The target is a STAS domain-containing protein from Thiocapsa: MFASRQILNLELEEVDELAIIRLPDSQLTRLERDGFKTEMINIIGRGYRFFILDLSAVRFIDISALGAILSLLNTIGPNGRMVVCGLNHLLEDVFRLTNLNRVIEIQPDLAHARQALQAD

The starting binder is a nanobody, numbered sequentially along its chain: EVQLVESGGGLVQPGGSLRLSCAASGSISSDDDMAWYRQAPGKGRELVAGIGDEGFTIYADSVKGRFTISRDNAKNTLYLQMNSLRPEDTAVYYCAFNPNLVEPSSDLGYWGQGTLVTVSS

The two are predicted to dock like this:
């Protein structure tokens, strides 16, 4: 008997040294979180310098998922840069209230995230 | 189902300490997230501290260094140790089970009834 579970779908768009990662219609909870980390580690190993994580379609994210995102910054290392975008107002407020926005670079949407990485 | 009961609130002078407890009825696991929120009069609920798997914690900047979140899974209890309390910490404090940070919903998370903390001379 196979149990059917919603598995994280991760969309990757590649432009030169930039990887754009989207999580369409996804939840970042326990099982999806481990799959997300595994796929992100694989993508990071492909030699990109810049990463955009687009969370605009994520319907559920928990405290443990924030820990996972932070751990990816360590995996990317000092020679890379990750921008997170598409946070709704409530999640953006959590980032600001906890000062996570000083550790993780945040932009309103994909267009601004692309622009921020070009200005560097 | 999980039900949450907060306790440990009260009246305390500035600089004082309180320890809040949140007893959960039902099974909780180390993989479950838990958090403390607070709501001051006329304001919305705001995250105070959260604890996730593998001991990951987050704190509101305004309480960092003064408050400590912890949990005892054997007792199904979440704690908030509050030190160096200030008048701006006055609020009703709520325990939350598996809160959804992008869209808080009663369907996906559970909240307690709250415990009042008043910090006043």
């Amino acid at each position: 008997m196979f149990a059917s579970r919603q598995i994280l779908n991760l969309e990757l768009e590649e432009v030169d040294e930039l990887a754009i990662i989207r999580l369409p219609d996804s939840q970042l909870t326990r099982l999806e979180r481990d799959g997300f980390k595994t796929e992100m580690i694989n993508i990071i190993g492909r030699g990109y310098r810049f990463f955009i994580l687009d969370l605009s379609a994520v319907r559920f994210i928990d405290i443990s998922a924030l820990g996972a995102i932070l751990s990816l910054l360590n995996t990317i290392g000092p020679n890379g840069r990750m921008v997170v975008c598409g946070l709704n107002h409530l999640l953006e407020d959590v980032f600001r209230l906890t000062n996570l926005n000083r550790v993780i670079e945040i932009q309103p949407d994909l267009a601004h995230a692309r622009q921020a990485l070009q200005a560097d | 189902e999980v039900q949450l009961v907060e306790s440990g609130g009260g009246l305390v002078q500035p600089g004082g300490s309180l320890r809040l407890s949140c007893a959960a009825s039902g099974s909780i696991s180390s993989d479950d997230d838990m958090a403390w929120y607070r709501q001051a009069p006329g304001k919305g609920r705001e995250l105070v501290a959260g604890i996730g798997d593998e001991g990951f914690t987050i704190y509101a900047d305004s309480v960092k260094g003064r408050f400590t979140i912890s949990r005892d899974n054997a007792k199904n209890t979440l704690y908030l140790q509050m030190n160096s309390l200030r008048p701006e910490d006055t609020a009703v404090y709520y325990c939350a089970f598996n809160p959804n940070l992008v869209e808080p919903s009663s369907d996906l998370g559970y909240w307690g009834q709250g415990t009042l903390v008043t910090v006043s001379s």

All structures and outcomes here are computed predictions, and no binding was measured.

Q: What do D33L and M34R do in the binder's CDR1?

A: Predicted binding is far weaker, and no reliable complex emerges. Binder D33 hydrogen-bonds to target S64 and the backbone of I63 and S64, which a leucine side chain cannot do. M34 only grazes target I63, so arginine may also crowd the site. The starting nanobody remains the working design.

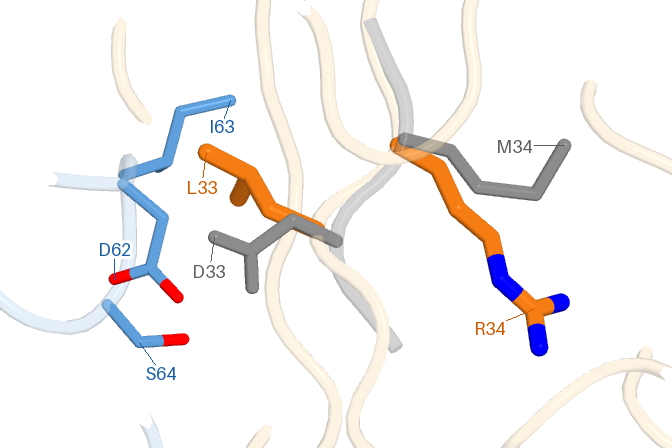
D33L and M34R are overlaid on the earlier pose near target D62, I63 and S64, with old side chains gray, new ones orange and target residues blue. Throughout, dashed lines are the polar contacts of just the one model drawn; the text follows the consensus of the predictions, so the two can differ.

Q: How does the binder respond to D53E in CDR2 and V102A in CDR3?

A: The pair is predicted to improve binding. The longer E53 keeps the salt bridge to target R33 and adds one to K37, despite approaching the negative D34. A102 gives up valine's contacts with target R59, F60, I61 and L91, while its backbone hydrogen-bonds to N88. Either mutation could be responsible, and both enter the working design.

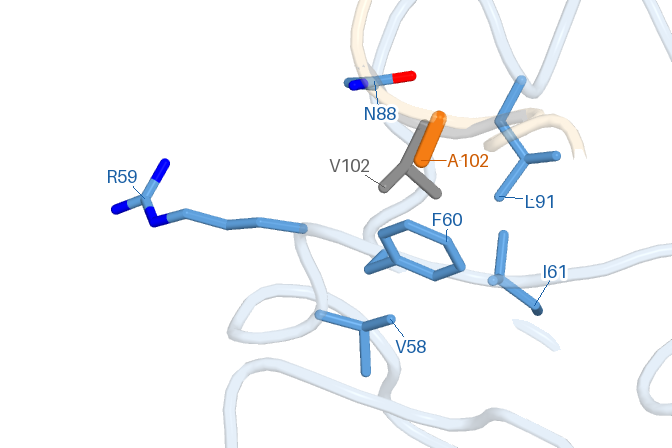
V102A is shown with target R59, F60, I61, N88 and L91.

Q: What if CDR2's acids are shortened by E53D and E54D?

A: Predicted binding is essentially unchanged. D53 loses target K37 but keeps the R33 salt bridge and hydrogen-bonds to S64. Position 54 trades a faint contact with target K37 for one with R33. Either acid seems to serve at 53, and the working design stays.

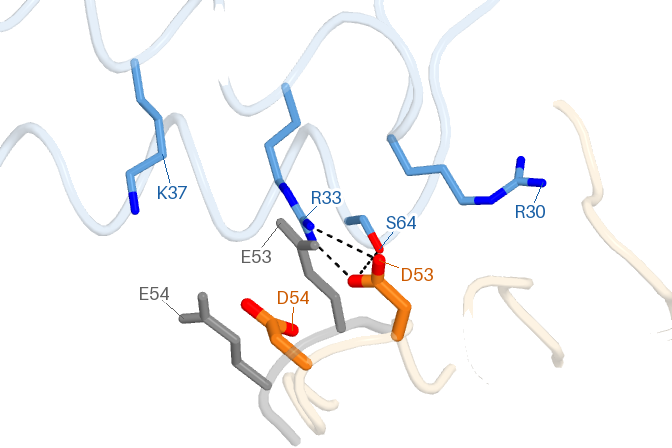
E53D and E54D appear with target R30, R33, K37 and S64.

Q: What follows from F56V in CDR2 and N100S in CDR3?

A: This design is predicted to bind more weakly and is set aside. Binder F56 lies across a nonpolar helical patch of target I63, L66, G67 and L70, where valine reaches only G67. Serine loses N100's hydrogen bonds to the backbone of target R59 and I61. Both replacements may simply be too short.

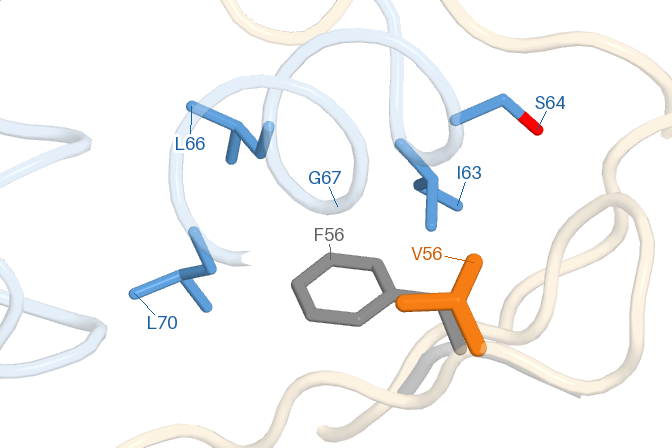
F56V is drawn beside target I63, L66, G67 and L70.

Q: How do G50Y and E53K fare in CDR2?

A: They are predicted to impair binding severely and are dropped. Y50 presses against target I63, which glycine only brushed, and the binder settles in a different position. K53 makes no lasting contact, plausibly repelled by target R33 and K37. Binder D33 also loses its hydrogen bond to the target I63 backbone.

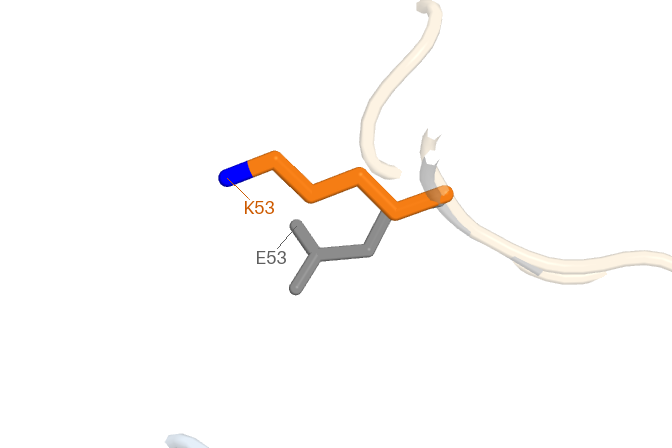
E53K is shown with the old binder overlaid on the new pose and no target residue near enough to draw.

Q: And G50M, paired with E103Q in CDR3?

A: Predicted binding is much weaker, so neither is kept. M50 rests on target I63, and Q103 gains a hydrogen bond to the target R59 backbone, but binder D33 and E53 lose close contact with target S64. Bulk at 50 may push neighboring residues out of place.

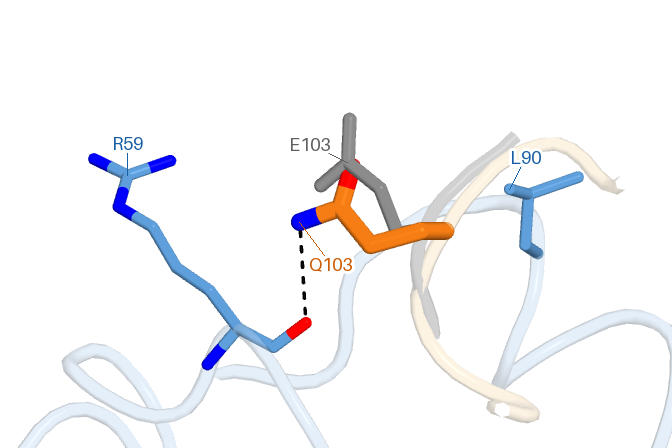
E103Q appears with target R59 and L90.

Q: What happens with M34V in CDR1 and P104V in CDR3?

A: Predicted binding holds about level, and the working design stands. Before and after mutation, binder position 34 only skims target I63, and 104 only skims target L90. These marginal contacts appear to tolerate valine.

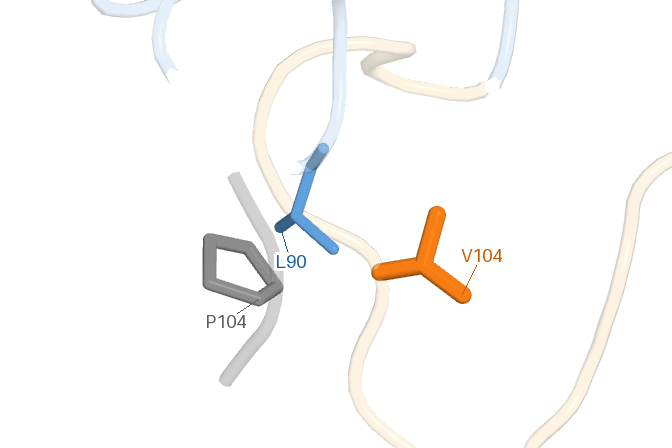
P104V is drawn next to target L90.

Q: What comes of combining D33E, F56I, I58K and L101V across the CDRs?

A: The set is predicted to diminish binding sharply, with no dependable placement, and is discarded. Glutamate may be too long for binder D33's hydrogen bonds, isoleucine lacks F56's broad ring, and K58 puts charge where I58 met target I63. Valine shortens L101, which nestles against target I61, D62, I63 and L66. These effects cannot be separated.

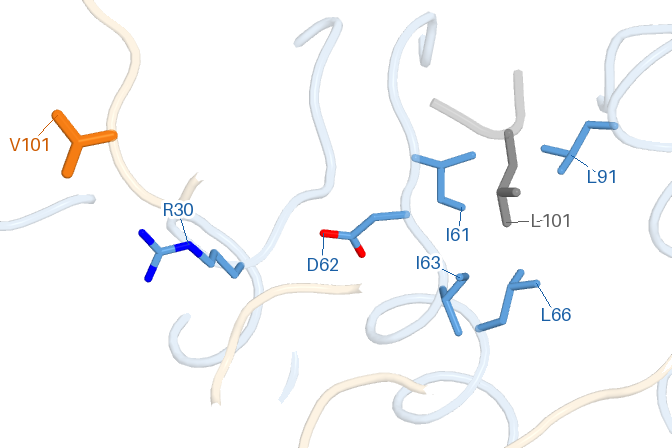
L101V is overlaid on the earlier pose near target I61, D62, I63 and L66.

Q: What about leucines in CDR2, through F56L and Y59L?

A: Predicted binding is weaker, and both are left behind. L56 just brushes target I63 and G67, losing L66 and L70. Binder position 59 stays in faint contact with target L97 and T98, so losing the ring at 56 is the likelier cause.

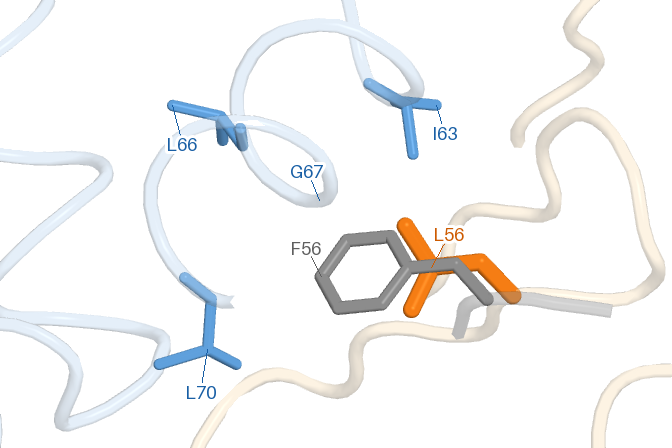
F56L is shown with target I63, L66, G67 and L70.

Q: How does the binder take D32N, G52Y, E53L and L101V?

A: It is predicted to bind far more weakly, and none is retained. N32 loses the salt bridge to target R30, and L53 those to R33 and K37. V101 keeps its backbone hydrogen bond to target I61 but trades L66 for V94. Y52 gains a hydrogen bond to target R33, apparently too little compensation.

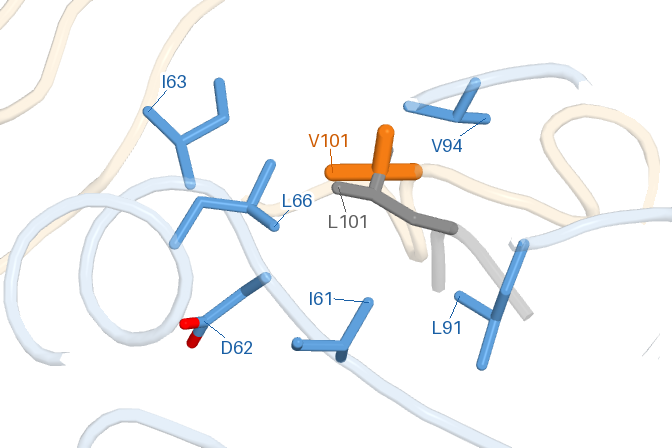
L101V appears among target I61, D62, I63, L66 and V94.

Q: What do E103D and G109T do in CDR3?

A: They are predicted to boost binding and join the working design. D103 only grazes target L90, and position 109 makes no lasting contact as either residue. Meanwhile, binder P99 now meets target I63, and L101 reaches target V94. The mutated residues' own contacts do not explain the gain, which may come from a better-seated loop.

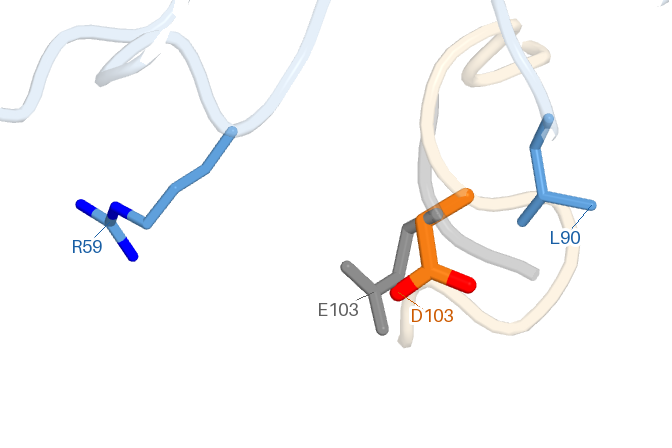
E103D is drawn with target R59 and L90.

Q: What results from D33V, E53T, P99K and L108H?

A: Predicted binding is far weaker, with no trustworthy complex, so the working design stays. Valine removes binder D33's hydrogen-bonding group, and threonine removes the charge that paired E53 with target R33 and K37. K99 and H108 bring polar groups to nonpolar contacts with target I63 and F60, respectively. Any of these could contribute.

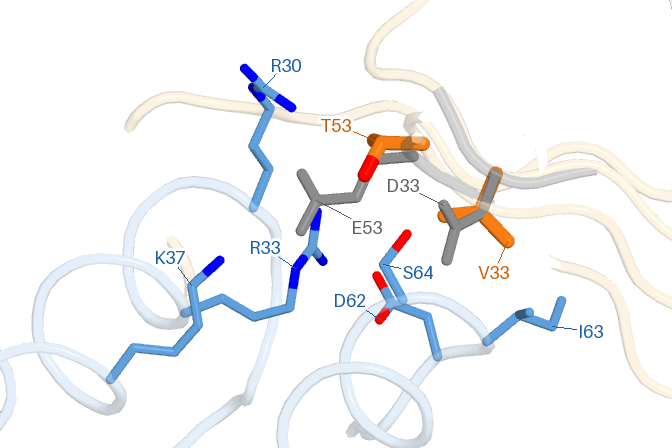
D33V and E53T are overlaid on the earlier pose near target R33, K37, D62, I63 and S64.

Q: How do D33H in CDR1 and N98M in CDR3 perform?

A: They are predicted to impair binding greatly and are not kept. H33 removes the likely repulsion from target D62 and hydrogen-bonds to it, but loses aspartate's bonds to target I63 and S64. Binder position 98 still only brushes target F60, suggesting that those lost bonds matter more than relieving the repulsion.

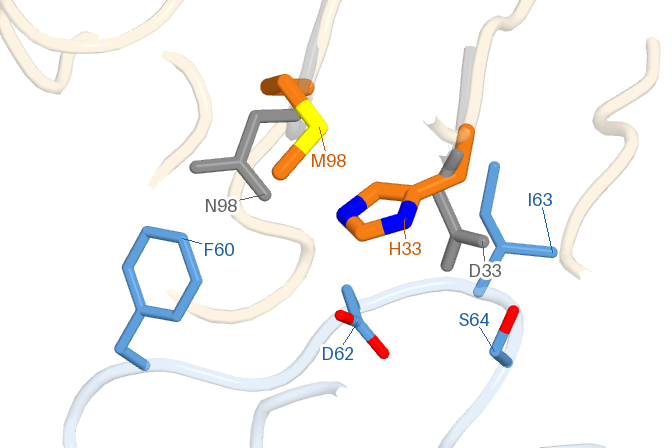
D33H and N98M are shown with target F60, D62, I63 and S64.

Q: What is the effect of D32V, E53D, D107P and L108G?

A: Predicted binding is stronger, and all four are carried forward. D53 loses target K37 but contacts R30, keeps the R33 salt bridge and hydrogen-bonds to S64. Binder E54 now also pairs with target R33. V32 and P107, replacing aspartates with no lasting contact in the working design, graze target R30 and F60 respectively, while G108 gives up F60. The acids may be better arranged around the target's arginines, but no mutation earns individual credit.

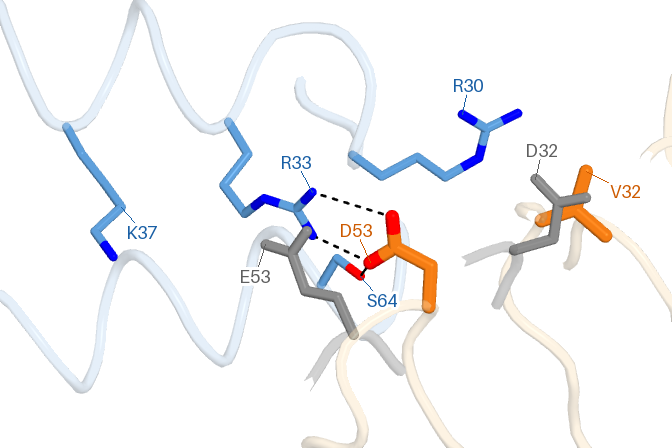
E53D and D32V appear with target R30, R33, K37 and S64.

Q: What do G50W and E54Y do in CDR2?

A: This design is predicted to bind much more weakly, lacks a reliable placement and is dropped. Tyrosine cannot form E54's salt bridge to target R33, and tryptophan probably crowds target I63, as the other large residues at binder position 50 may have done.

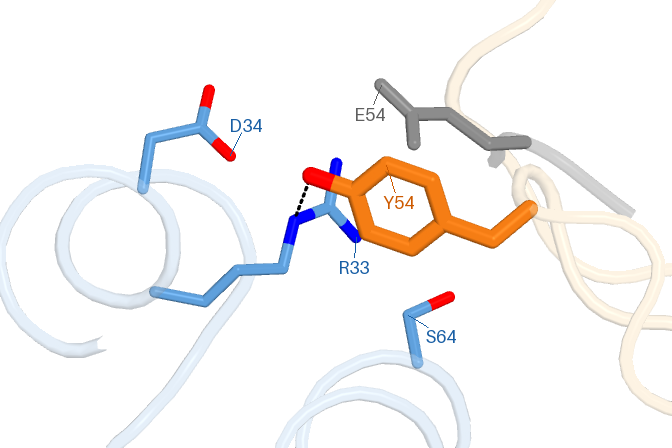
E54Y is drawn with target R33, D34 and S64.

Q: Which design comes out best overall?

A: The working design with D32V, V102A, E103D, D107P, L108G and G109T, and position 53 back at aspartate. It is predicted to bind far more tightly than the start, with a confidently modelled interface.

Its sequence is: EVQLVESGGGLVQPGGSLRLSCAASGSISSDVDMAWYRQAPGKGRELVAGIGDEGFTIYADSVKGRFTISRDNAKNTLYLQMNSLRPEDTAVYYCAFNPNLADPSSPGTYWGQGTLVTVSS

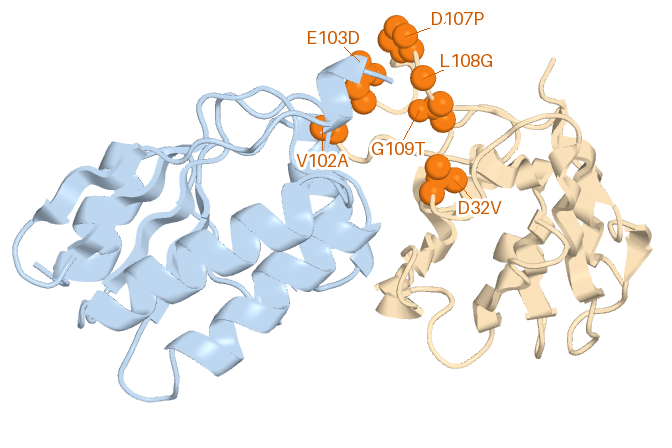
The final complex shows the target in pale blue, the binder in pale orange and side chains that differ from the start as orange spheres.

Q: What does this target want from a binder?

A: The predictions favor aspartate at binder position 33 to hydrogen-bond with target I63 and S64, and acids at 31, 53 and 54 facing target R30 and R33. They favor nonpolar cover for the helix around target I63, from binder F56, I58 and L101. Binder N100, L101 and a small A102 supply hydrogen bonds to the target's loops at R59, I61 and N88. Framework A60 and D61, never mutated, contact target L97, and D61 also bonds to target N99.

Since mutations always came in groups, the cautions are inferences. The predictions argue against replacing binder D33, adding bulk at 50, removing the acid at 53, or shrinking F56, N100 or L101.